The target is a META domain-containing protein from Bacteroidota.

Target sequence: MKHIILCALVISFFSCSPKLAPDSDWGRQRWVLVDLKGVPVQLSGSNRDAFVEFSTSDKRVSGNGGCNRFNGTYVIEKKGSIKFNEVVSTKMSCPDIAFETAFLEALNAVDRYDTEENSLFLKDGNKVMMILKSR

Starting nanobody, numbered sequentially like the target: QVQLQESGGGLVQPGGSLRLSCAASGDISSFDRMGWYRQSPGKQRELVATIFSDGLIIHVYSVKGRFTISRENAKNAWYLQMNSLKPEDTGVYYCHAVDFDLEKSWGQGTQVTVSS

Predicted structure:
Amino acid sequence: MKHIILCALVISFFSCSPKLAPDSDWGRQRWVLVDLKGVPVQLSGSNRDAFVEFSTSDKRVSGNGGCNRFNGTYVIEKKGSIKFNEVVSTKMSCPDIAFETAFLEALNAVDRYDTEENSLFLKDGNKVMMILKSR
Amino acid sequence: QVQLQESGGGLVQPGGSLRLSCAASGDISSFDRMGWYRQSPGKQRELVATIFSDGLIIHVYSVKGRFTISRENAKNAWYLQMNSLKPEDTGVYYCHAVDFDLEKSWGQGTQVTVSS
């Protein structure tokens, strides 16, 4: 007699979690910042450019805020909502502290998201806080 | 679902101008963003310009300084003024809108052809 295991049902429950970008694999992409609060960002094309990455398995967020690495968690309770929690960064000397401060403040203020093709929009209400492009 | 209709496309010589209009069947003050995309033969559709509800405007680099997006809430319409047109601007132009519930709407498209 074959044992059809209940474990498959448990895995199905984890598969039902909402995804940040249902039309793409957002958890395997680096989201490079191209606009911060309406100010276009100059890109160097290197790892020093500010970016955000998502881990779907443990709901963590990480990246670079301009010169320091940051990490935290994120929560998506419904389509179009997102909140970043426990965001902390390294404390290296930063030549452009104003940019990094604005980046982290914007990230902490976000409560909405939307995607269009390879773009991610992070918003506080209807105000666009960040525009990111997948790389 | 909101209906979108483009107008103003056509044939124009290089260096010429066109103004595209998008008319919406609903109140555009309820949109999160509204804009224009284009598709050239054999290429993927690309963003041309978008205006967000908070007034932020973005353009693709190739049209910066030549194209201007604007909106007129009282007429439920937005526009793309296209100046200094080049042959590479040839394509089908679509108006696009996303409301605050993230529902997306597309127009049927209008042809823009830039050739001598």

Every structure and outcome here comes from a computer model's prediction of the interface, not from a lab experiment.

## Round 1: position 54

D to Y at position 54, in the binder's CDR2, gets a predicted call of better. Like the aspartate, the tyrosine rests against target K127 and hydrogen-bonds to the backbone of V128. The whole pose shifts, though: binder Y37 settles against target E116 and E117, while binder R33 loses its salt bridge to E116. The gain may owe more to this repositioning than to the ring itself. Y54 is carried forward.

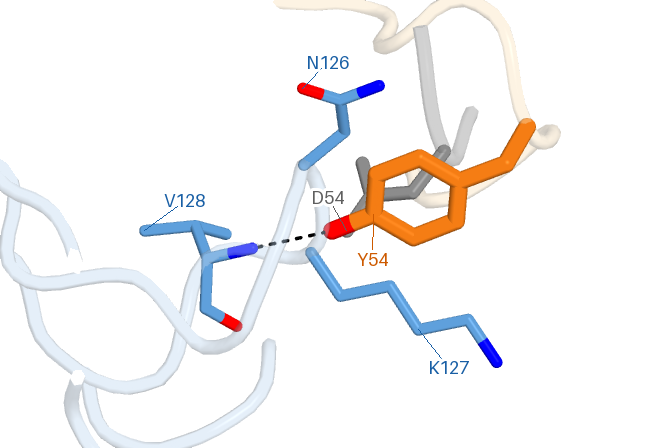
D to Y at position 54 near target N126, K127 and V128, with the old side chain gray, the new one orange and the target blue. These views use one predicted model apiece and draw its polar contacts as dashes; the discussion ignores those that don't recur across predictions.

## Round 2: position 33

R to F at position 33, in CDR1, is predicted to reduce affinity sharply. The arginine forms a salt bridge with target D114 and lies against F121. Phenylalanine could offer packing but no charge, and the model can no longer place the binder reliably. The salt bridge is a likely reason.

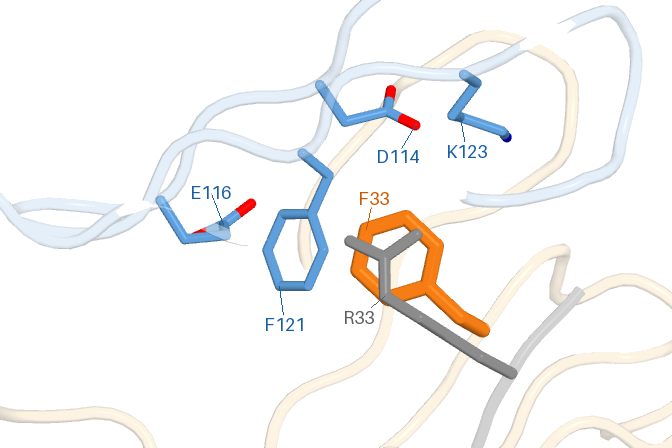
R to F at position 33, with target D114, E116, F121 and K123.

## Round 3: positions 33, 54 and 102

Following R to L at position 33, Y to V at position 54 and L to M at position 102, the modelled complex is far less stable. Previously, binder R33 and CDR3's L102 both met target D114, and Y54 met K127 and V128. Now no convincing pose emerges. Losing the arginine is a suspect, but the three replacements can't be separated here.

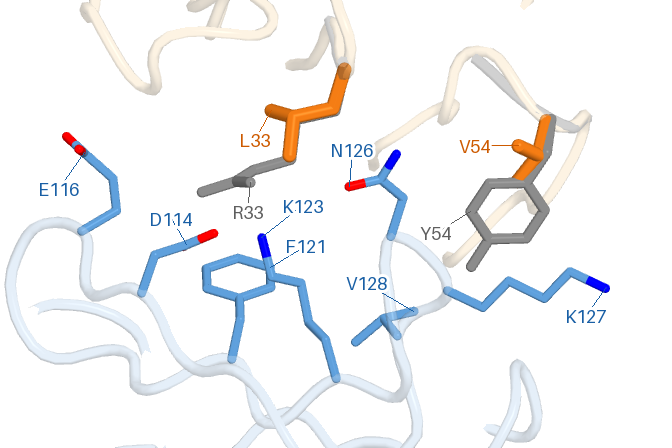
Y to V at position 54 and R to L at position 33, overlaid on the earlier pose, with target D114, E116, F121, K123 and N126 to V128.

## Round 4: positions 54, 56 and 96

Y to W at position 54, L to Y at position 56 and H to F at position 96 are together expected to weaken binding greatly. The binding pose becomes uncertain. Two CDR2 side chains grow, and CDR3's H96, which hydrogen-bonds to target E116, becomes a ring that cannot make that bond. Either added bulk or lost polarity could be responsible.

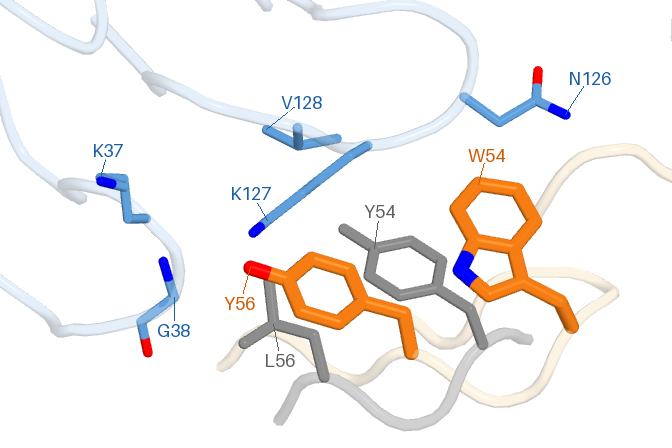
Y to W at position 54 and L to Y at position 56, with target K37, G38 and N126 to V128.

## Round 5: position 56

For L to R at position 56, the computed call is much worse. The leucine only grazes target G38 and V128, yet with arginine the model finds no dependable pose. Target K37 and K127 are nearby, so a long, positive side chain may be unwelcome.

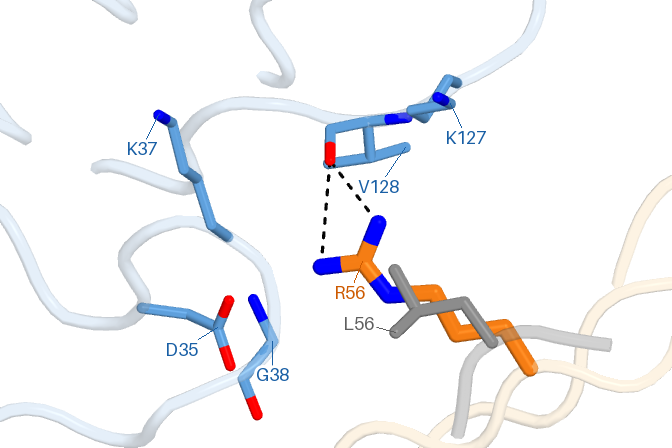
L to R at position 56, with target D35, K37, G38, K127 and V128.

## Round 6: position 32

The variant with D to L at position 32, in CDR1, has far lower predicted affinity. The aspartate sits near target D114, a like charge, so removing it might seem helpful. Instead, the pose becomes unreliable. The current contacts don't explain this, although D32 paired with target K123 in the starting design.

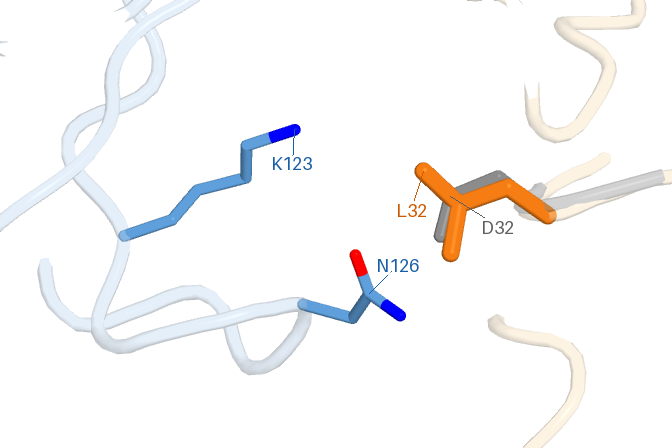
D to L at position 32, overlaid on the earlier pose, with target K123 and N126.

## Round 7: position 100

Following F to T at position 100, in CDR3, the predicted complex is more stable. Neither side chain touches the target consistently, so the benefit is probably indirect. Elsewhere, binder D32 is no longer close to target D114, which may ease repulsion, and binder L102 also leaves D114. T100 joins Y54 in the best design so far.

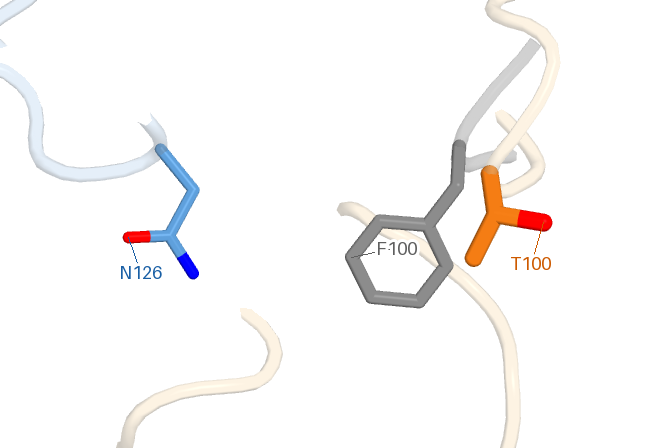
F to T at position 100, with target N126.

## Round 8: positions 50, 52 and 53

T to A at position 50, F to A at position 52 and S to A at position 53 are together expected to improve binding. Position 50 has no lasting contact either way. The bulky F52 lay against target F121 and V128, whereas A52 just brushes V128, and A53 newly rests on target N126.

Binder D32 regains its salt bridge with target K123, though it nears D114 again, and binder Y54 loses its backbone hydrogen bond. A trimmer CDR2 may let the binder seat better. All three alanines are kept, with the credit shared.

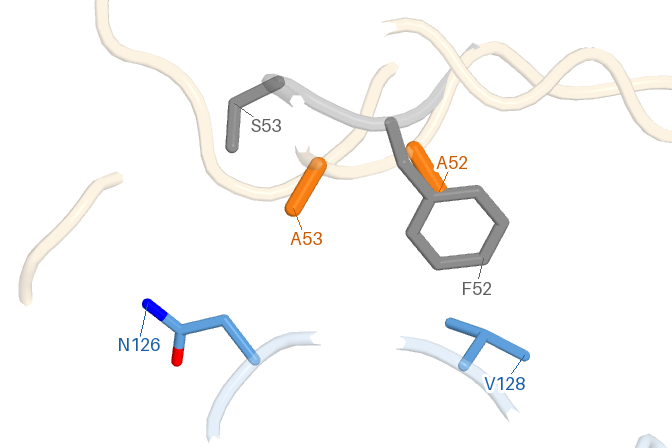
F to A at position 52 and S to A at position 53, with the old binder overlaid on the new pose beside target N126 and V128.

## Round 9: positions 53 and 58

A to S at position 53 with I to Y at position 58 draws a predicted call of much worse. Serine keeps the contact with target N126. The tyrosine extends beyond the isoleucine's partner, target I131, to V34 and D35. Meanwhile, binder Y61 comes away from target P40 and V41. The larger ring may displace this framework contact, though it is not tested alone.

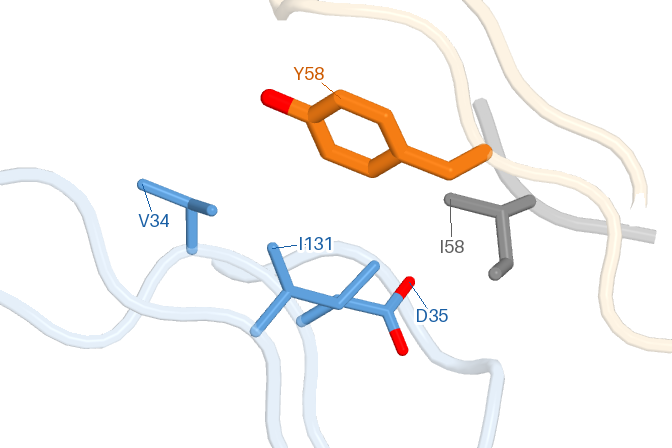
I to Y at position 58, with target V34, D35 and I131.

## Round 10: positions 32 and 52

D to P at position 32 with A to R at position 52 is modelled as strongly affinity-reducing. No trustworthy pose remains. Proline gives up the salt bridge to target K123 and constrains the CDR1 backbone, while arginine brings bulk and charge beside target V128. Either could be the cause.

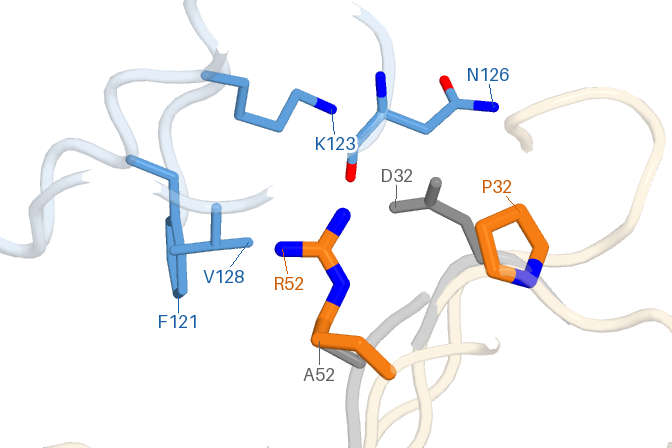
D to P at position 32 and A to R at position 52, overlaid on the earlier pose, with target F121, K123, N126 and V128.

## Round 11: position 33

After R to L at position 33, this time alone, the computed complex is much less stable. The model again cannot settle on a pose. Like phenylalanine, leucine is hydrophobic enough to suit target F121 but cannot pair with D114. This strengthens the case that the arginine's charge matters, despite target K123 nearby.

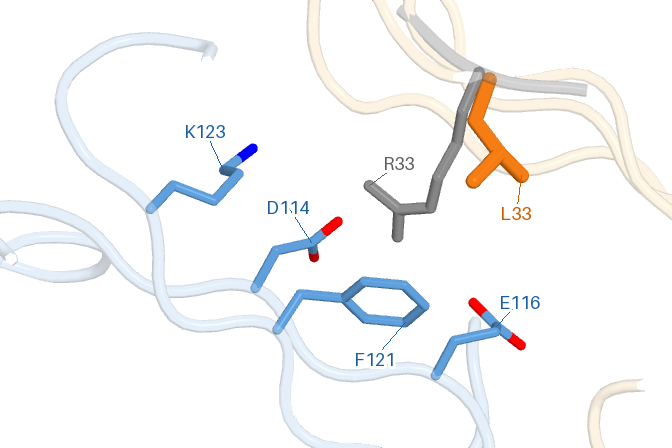
R to L at position 33, overlaid on the earlier pose, with target D114, E116, F121 and K123.

## Round 12: positions 54 and 57

Y to D at position 54 with I to M at position 57 is expected to strengthen binding. The tyrosine lay against target N126 and K127, while the restored aspartate only skims K127. Position 57 brushes target G38 before and after. Binder I58 gains contact with target V128, which may help.

Both replacements are kept. Their effects can't be separated, but the tyrosine that helped in round 1 appears dispensable in this remodelled loop.

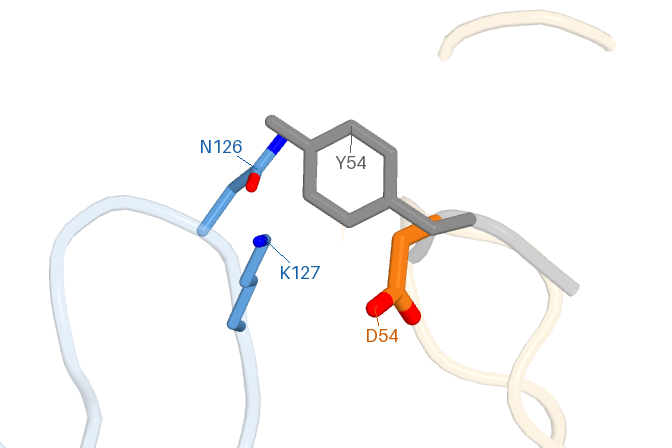
Y to D at position 54, with target N126 and K127.

## Round 13: position 56

L to Y at position 56 receives a computed call of far worse. The leucine rests on target G38. The tyrosine adds contacts with K37 and V128, plus hydrogen bonds to D35 and the G38 backbone. However, binder A53 loses target N126, and binder I58 loses V128. The new contacts seem to come at the expense of the loop's overall fit.

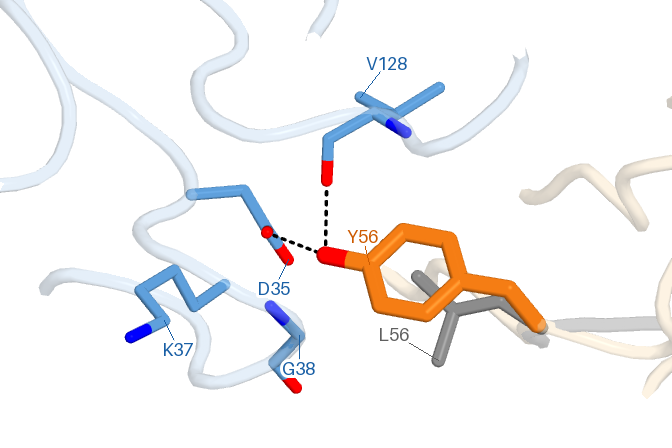
L to Y at position 56, with the old binder overlaid on the new pose beside target D35, K37, G38 and V128.

## Round 14: positions 33 and 56

The variant with R to H at position 33 and L to I at position 56 is predicted to lose much of its affinity. Its pose is unresolved. Histidine is shorter and mostly uncharged, a poor substitute in the salt bridge to target D114. That fits the earlier results at position 33, though isoleucine's different branching beside target G38 may contribute.

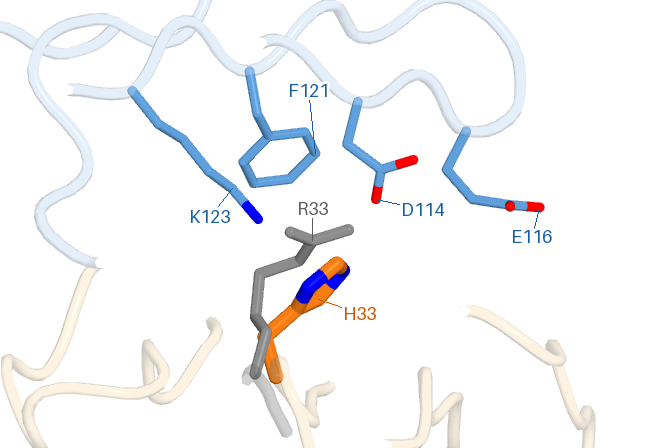
R to H at position 33, with target D114, E116, F121 and K123.

## Round 15: positions 32, 56 and 96

Following D to Q at position 32, L to D at position 56 and H to N at position 96, the modelled complex is far less stable. Q32 loses the salt bridge to target K123, D56 trades contact with G38 for a salt bridge to K127, and N96 keeps the hydrogen bond to E116. Binder R33 gains a salt bridge to target E116, but binder K104 loses its bridges to both D114 and E116. The new charge pairs apparently fail to replace the old ones.

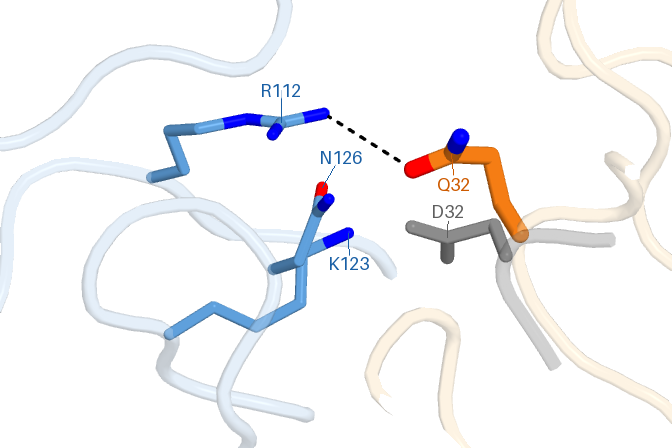
D to Q at position 32, with target R112, K123 and N126.

## Round 16: position 32

D to E at position 32 is expected to weaken binding. The longer acid keeps the salt bridge to target K123 and adds one to R112, but binder K104 loses its bridge to target D114. The setback is smaller than with leucine, suggesting that charge helps here and that length also matters.

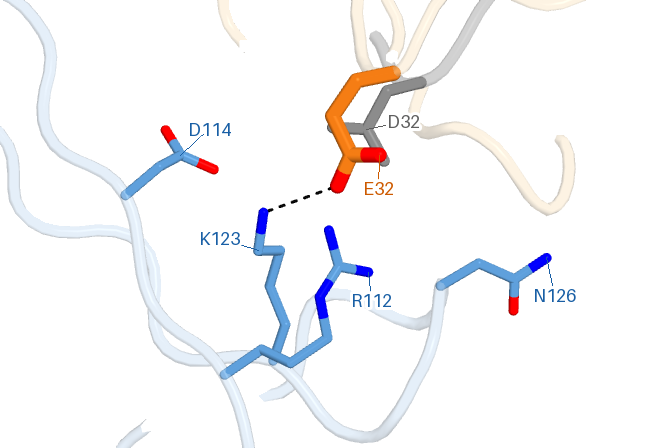
D to E at position 32, with target R112, D114, K123 and N126.

## Round 17: position 53

For A to Y at position 53, the predicted call is no real difference. Both side chains rest on target N126, and the ring finds no additional partner. This spot seems to tolerate bulk without rewarding it, so the alanine stays.

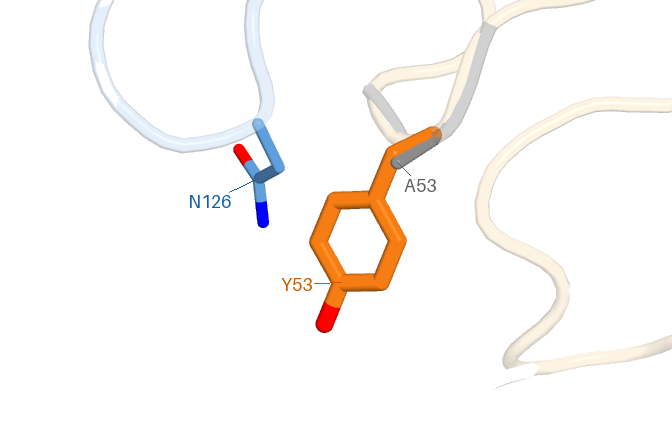
A to Y at position 53, with target N126.

## What this target wants

The best design overall comes from round 12, with a confidently modelled interface and far better predicted binding than the start. It carries A50, A52, A53, M57 and T100, and position 54 is aspartate again.

Final sequence: QVQLQESGGGLVQPGGSLRLSCAASGDISSFDRMGWYRQSPGKQRELVAAIAADGLMIHVYSVKGRFTISRENAKNAWYLQMNSLKPEDTGVYYCHAVDTDLEKSWGQGTQVTVSS

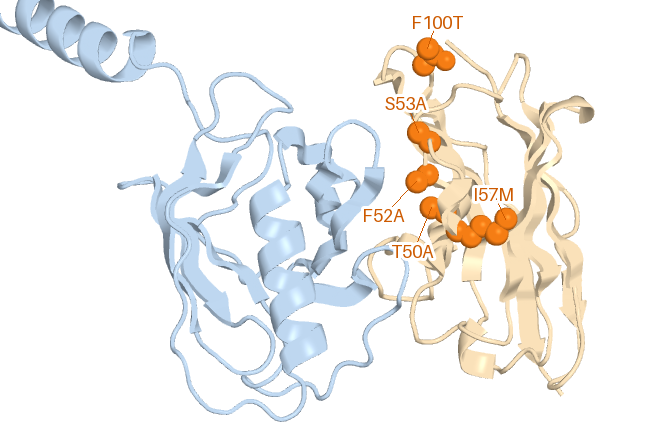
The final complex, with the target pale blue, the binder pale orange and side chains that differ from the start as orange spheres.

The predictions favor precise charge pairing along the target's strands. Binder position 33 needs arginine's reach to target D114 and F121, and position 32 does best with a short acid facing K123. In CDR3, K104 bridges target D114 and E116, and H96 hydrogen-bonds to E116, though neither is replaced on its own.

The binder's framework also carries much of the modelled interface, although these positions are never varied. Aromatic Y37 and W106 lie against target E116 and E117, R45 pairs with E117, and E46 with K133. L47 covers target F121 and I131, while Y61 and K64 meet the loop around P40.

In CDR2, the predictions favor modest side chains: alanines at 50, 52 and 53 as a group, leucine at 56 against target G38, and isoleucine at 58 against V128 and I131. In CDR3, they prefer threonine to phenylalanine at 100. They argue against neutralizing position 32 or 33, putting arginine or tyrosine at 56, and adding local contacts that cost the binder its hold elsewhere.